Side-chain replacements in a nanobody designed against a Prevotella DUF3883 protein

The target is a DUF3883 domain-containing protein from Prevotella, possibly just one domain of it.

Target sequence: MLSVEDDGKTPRYIEVKTTTDSMNNPFYFSATEMRFSREHKEHYYLYRVYTLKQSGQQADVTLLHGSLEELSADPICYQAKVEL

Starting nanobody, numbered sequentially: EVQLVESGGGLVQPGGSLRLSCAASGVTISDFITGWFRQAPGKGREFVATHNEYGGRVRTNYADSVKGRFTISRDNAGNSVYLQMNSLRAEDTAVYYCLFLKIILSGGPRADLYWGQGTQVTVSS

The two are predicted to dock like this:
Amino acid sequence: MLSVEDDGKTPRYIEVKTTTDSMNNPFYFSATEMRFSREHKEHYYLYRVYTLKQSGQQADVTLLHGSLEELSADPICYQAKVEL
Amino acid sequence: EVQLVESGGGLVQPGGSLRLSCAASGVTISDFITGWFRQAPGKGREFVATHNEYGGRVRTNYADSVKGRFTISRDNAGNSVYLQMNSLRAEDTAVYYCLFLKIILSGGPRADLYWGQGTQVTVSS
């Protein structure tokens, strides 16, 4: 079962990112998603679904198990505040 | 027999709103990742939004071009998925397709796909 580990009980945290393009097409995730993946890395799963064809009935999937920090990612947004 | 029927498309002025619906029969929507893709004339089909729920945890993903304007939602009891489209722009003109996909692990990872037949959205003055 996709949503649990092999013990049939422990939940998996599943993220799915889809594209009609190749596996290398960039995708985006938030700092909150990064932090969550780090905190739960033994149970965090990213399914990259790619090559979705208009007439196709199947697509390719690559599984990435672990923290999103293991990806080559560049930050594109910063949050800041003034602390007094 | 699996059928996905989109509705809610039409002609709308820039800045307007539309709500697309995709009603499923022959499958239980909660077994699938659901989403919306679109295809403008002369272009390939592009990702718009997805909704998945595993272990009671809902995840939504949006194309950068629609974030903050479009909202995907799912009604399990009504076996339907929706796309609320606000602040529409001419660039949103396309045929919108509903997609249901299911990740299969046996025999190596792959996804089975079901596409709807599409609904036209036209944003024009």

Every structure and binding outcome here is computed, not measured.

The first trial is R57Q, and the variant looks like a worse predicted binder than the starting design. Arg57, in CDR2, lies against the target's Tyr13 and Phe36. Glutamine yields no reliable pose, so we can only infer that arginine's reach and flat guanidinium group suit these aromatic residues.

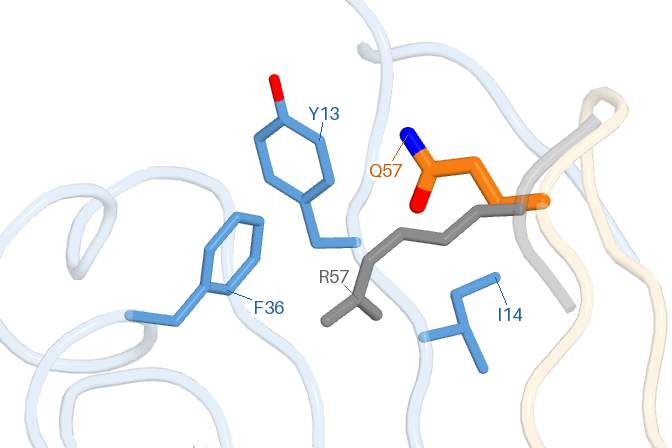
R57Q beside target Tyr13, Ile14 and Phe36, with the old side chain gray, the new one orange and target residues blue. Each close-up shows one of several predicted models, with close polar atoms joined by dashes; the text counts only contacts that most of the models share.

There is reason to expect that L105Y, in CDR3, makes binding neither stronger nor weaker. Leucine touches the target's Leu2 and Tyr47, while tyrosine touches Met1 and Tyr47. Other contacts come and go, apparently balancing out, and the starting design remains the current lead.

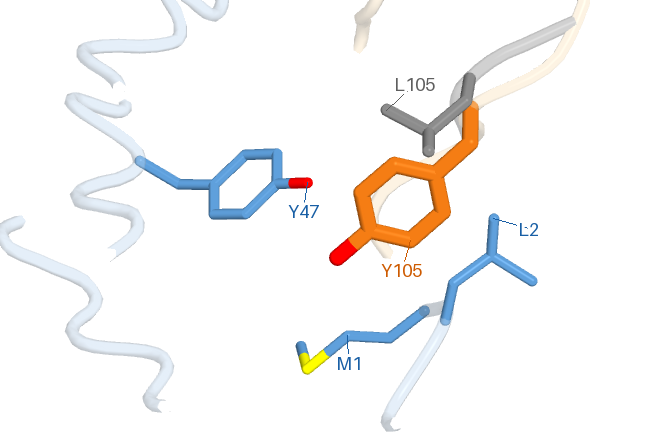
L105Y with target Met1, Leu2 and Tyr47.

Predicted binding strength for N52F seems lower than for the current lead. Asn52, in CDR2, rests on the target's Val16, and phenylalanine extends along that strand to Ile14 and Glu15. However, nanobody Arg57 loses target Phe36 and nanobody Ile103 loses target Leu2, so the ring may be too bulky here.

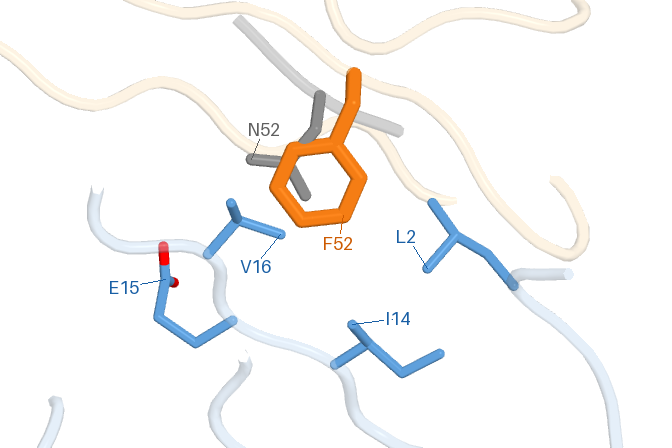
N52F with target Leu2, Ile14, Glu15 and Val16.

The L105Q variant looks like a better predicted binder and becomes the current lead. Glutamine keeps the contact with target Leu2 but gives up Tyr47, while the nanobody's Leu101 and Trp115 pick up target Val49 and Gln54. Those also appeared with L105Y, so the contacts do not readily explain the gain.

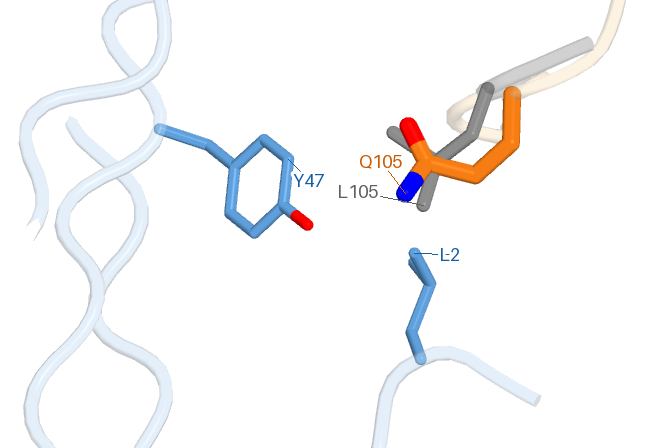
L105Q with target Leu2 and Tyr47.

We can expect L113Q, late in CDR3, to strengthen binding, and it is carried forward. Leucine lies against the target's Leu52, Gln57, Gln58 and Ala59, with a main-chain hydrogen bond to Gln57. Glutamine keeps all but the Ala59 contact and adds hydrogen bonds to the backbone of Lys53, Gly56 and Gln58. Its amide probably satisfies polar groups around this loop that leucine cannot.

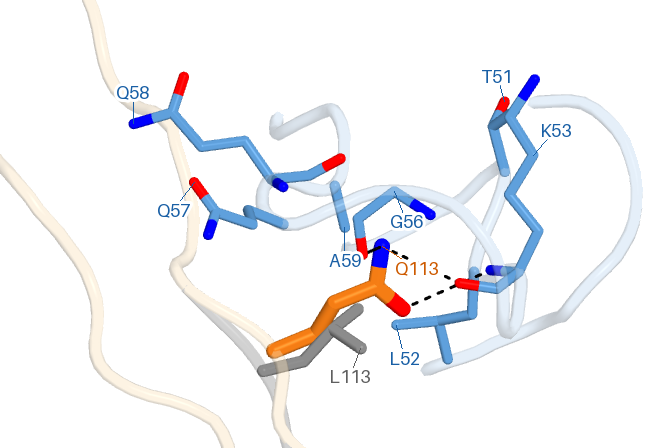
L113Q with target Leu52, Lys53, Gly56, Gln57, Gln58 and Ala59.

For Y54F, in CDR2, computed binding seems level with the current lead, which stays unchanged. Both rings sit against the target's Leu2 and Ile14, suggesting that the hydroxyl adds little on this nonpolar patch.

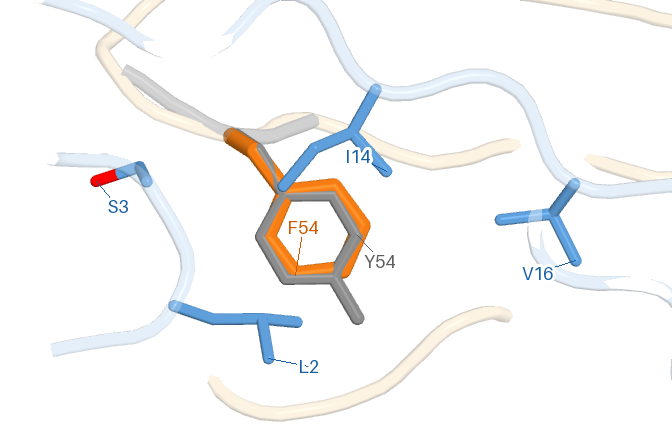
Y54F with target Leu2, Ser3, Ile14 and Val16.

The variant combining I33L, L101Y, P109Q and R110K looks like a far worse predicted binder. In the current lead, Ile33 in CDR1 contacts target Val16. In CDR3, Leu101 meets target Val49 and Leu52, Pro109 meets Val61, and Arg110 only grazes the stretch from Gln58 to Val61. Several nonpolar contacts are put at risk together, and with no dependable pose, no single replacement can be blamed.

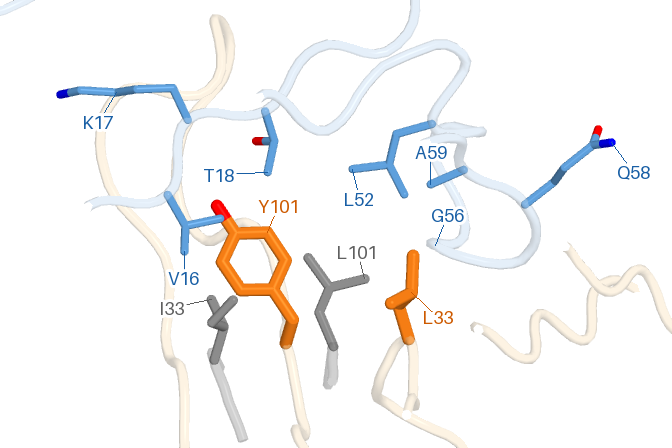
L101Y and I33L with target Val16, Thr18, Leu52 and nearby residues.

Together, N52V, Y54D, I103F and D112H are expected to make binding much weaker. Beforehand, Asn52 touches target Val16, Tyr54 touches Leu2 and Ile14, Ile103 in CDR3 touches Leu2 and Tyr47, and Asp112, also in CDR3, hydrogen-bonds to Gln58. The variant cannot be placed confidently. A charge and a larger side chain beside target Leu2 are plausible causes, though neither is isolated.

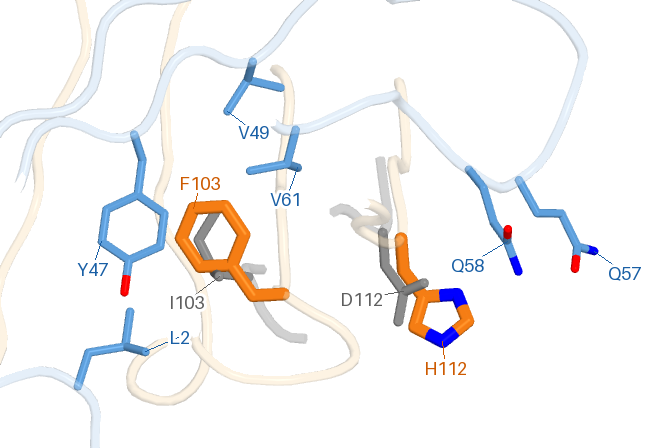
I103F and D112H with target Leu2, Tyr47, Gln58 and nearby residues.

With Y54D, R59I, L101M and P109V, predicted binding strength seems far below that of the current lead. Asp54 leaves the target's Leu2 and Ile14 for Ser3. In CDR2, Arg59 forms salt bridges with target Glu15 and Glu33, whereas isoleucine merely touches Ile14. Met101 keeps target Val49 and trades Leu52 for Thr18, and Val109 keeps Val61 and adds Tyr47. The lost salt bridges and ring packing are the likeliest culprits.

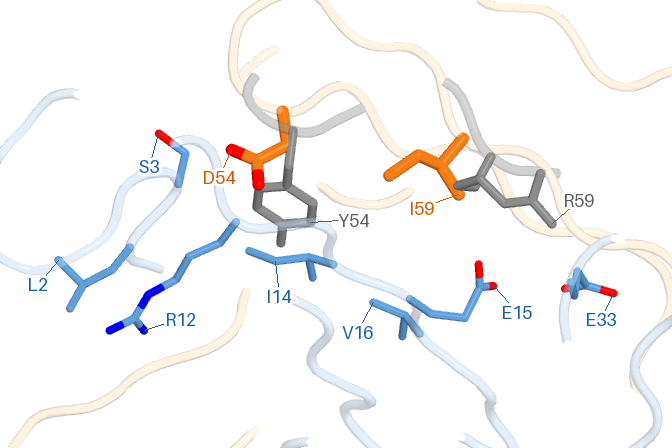
Y54D and R59I with target Leu2, Ser3, Ile14, Glu15 and Glu33.

The T50K, N52F, Q105H and R110Y variant looks like a much poorer predicted binder and has no trustworthy pose. Thr50, in CDR2, only brushes target Val16 and Thr18, and Arg110 is similarly marginal, while Asn52 and Gln105 touch target Val16 and Leu2, respectively. N52F was unfavorable alone, and a long, charged lysine nearby may add crowding.

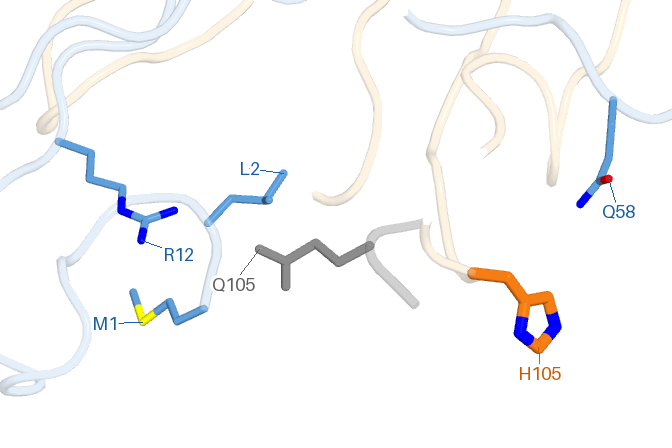
Q105H, laid onto the earlier design's pose, with target Met1, Leu2, Arg12 and Gln58.

There is reason to expect that N52S, Y54F, Q105Y and D112L together make binding stronger, and this variant becomes the current lead. Ser52 gives up steady contact with target Val16, and Phe54 stays on Leu2 and Ile14. Tyr105 retains target Leu2 and adds a hydrogen bond to Tyr47, while Leu112 replaces a hydrogen bond to Gln58 with packing. The Tyr47 bond may help, but tyrosine at 105 and phenylalanine at 54 were each neutral in earlier backgrounds, so the credit belongs to the set.

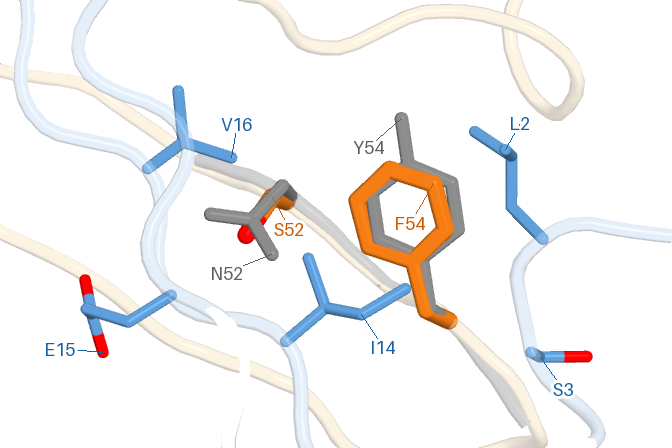
Y54F and N52S with target Leu2, Ser3, Ile14, Glu15 and Val16.

Modelled binding for R59M seems weaker than for the current lead. Methionine only skims the target's Ile14 and Glu15, and arginine's salt bridges to Glu15 and Glu33 are gone. Since methionine is also long and flexible, the missing positive charge is the probable cause.

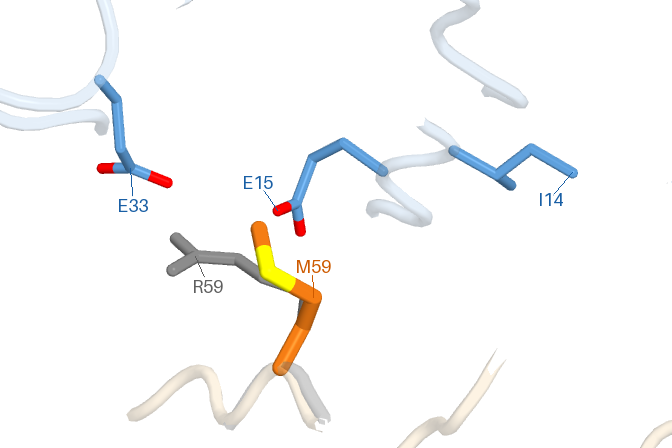
R59M with target Ile14, Glu15 and Glu33.

The F54L, I103H, Y105F and P109S variant looks like a far worse predicted binder. The original residues cover the target's Leu2, Ile14, Tyr47 and Val61. Histidine and serine bring polarity to this largely nonpolar surface, leucine removes a ring, and phenylalanine cannot make the hydrogen bond to target Tyr47. No reliable pose emerges to separate these possibilities.

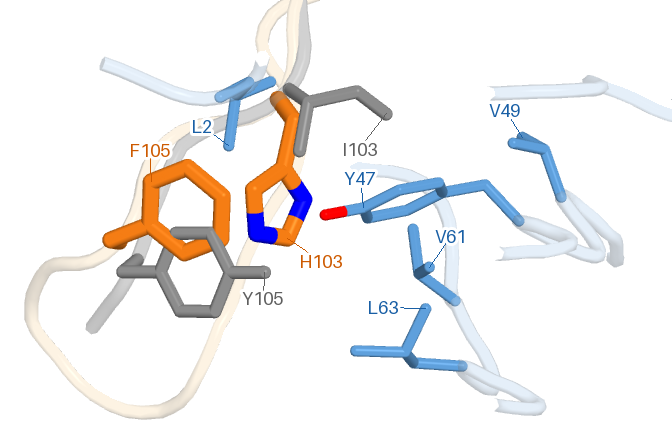
I103H and Y105F, laid onto the earlier design's pose, with target Leu2, Tyr47, Val49, Val61 and Leu63.

The reversion Q113L is expected to make binding much weaker. Leucine regains target Ala59 and keeps the main-chain bond to Gln57, but forfeits the hydrogen bonds to the backbone of Lys53, Gly56 and Gln58. Framework Arg45 also loses its hydrogen bond to target Gln54. Glutamine is thus favored at 113 in both backgrounds, most likely for its amide.

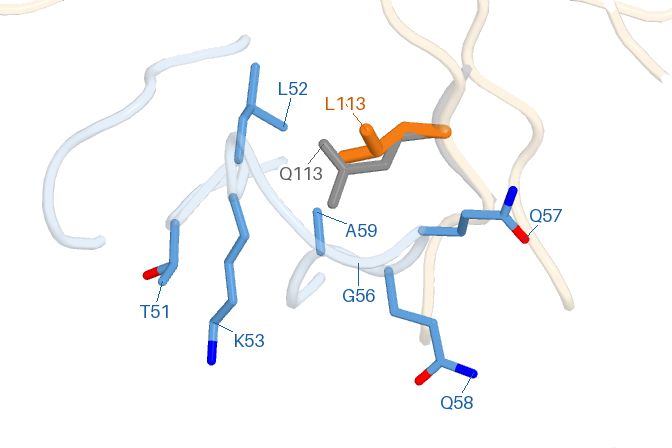
Q113L with target Leu52, Lys53, Gly56, Gln57, Gln58 and Ala59.

Predicted binding strength for I33A seems far lower than for the current lead. Ile33 rests on the target's Val16, and the alanine variant has no convincing pose. A methyl group is presumably too small to fill that space.

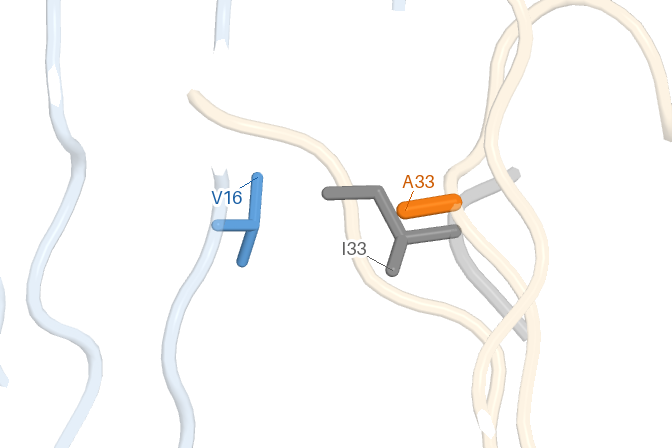
I33A with target Val16.

The I33M variant looks like a far worse predicted binder than the current lead. Methionine still reaches target Val16, but nanobody Phe54 shifts from target Leu2 toward Met1 and Val16, and nanobody Arg45 and Arg57 lose their hydrogen bond to Gln54 and contact with Phe36, respectively. Taken with alanine, this suggests that isoleucine's branched shape matters beyond simple hydrophobicity.

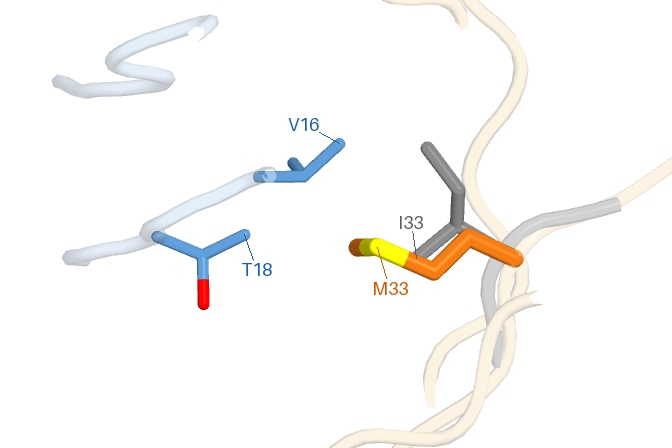
I33M with target Val16 and Thr18.

The best design overall carries N52S, Y54F, L105Y, D112L and L113Q. It is predicted to bind far better than the starting nanobody, with moderate confidence in the modelled interface.

Final sequence: EVQLVESGGGLVQPGGSLRLSCAASGVTISDFITGWFRQAPGKGREFVATHSEFGGRVRTNYADSVKGRFTISRDNAGNSVYLQMNSLRAEDTAVYYCLFLKIIYSGGPRALQYWGQGTQVTVSS

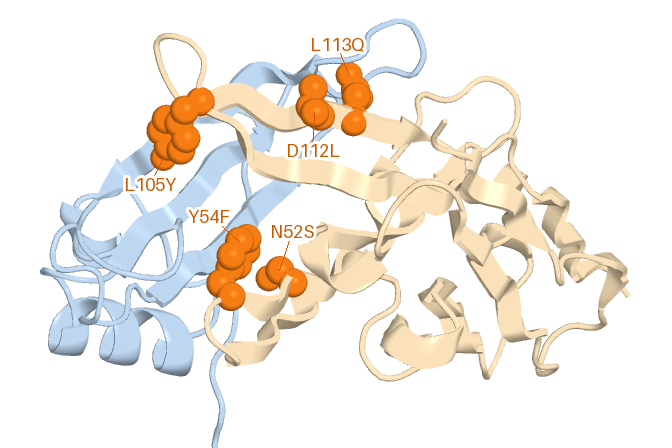
The final complex, with the target pale blue, the nanobody pale orange and side chains that differ from the start as orange spheres.

For this target, the predictions favor isoleucine at nanobody position 33 against target Val16, arginine at 57 beside Tyr13 and Phe36, a positive charge at 59 for Glu15 and Glu33, and glutamine at 113 to hydrogen-bond with the backbone around the Lys53 to Gln58 turn. They also support an aromatic ring at 54 over target Leu2 and Ile14, and a small residue at 52. Position 105 is more tolerant. Nanobody Ile103 and Pro109 cover target Leu2, Tyr47 and Val61, though neither was replaced alone. Framework Phe37, Arg45, Asn61 and Trp115 contact the target too, but are untested.

The predictions argue against shrinking or lengthening residue 33, a bulky ring at 52, uncharged substitutes for Arg57 or Arg59, and leucine at 113. More tentatively, they disfavor charged or polar replacements at 54, 103 and 109, where the target presents a mostly nonpolar surface.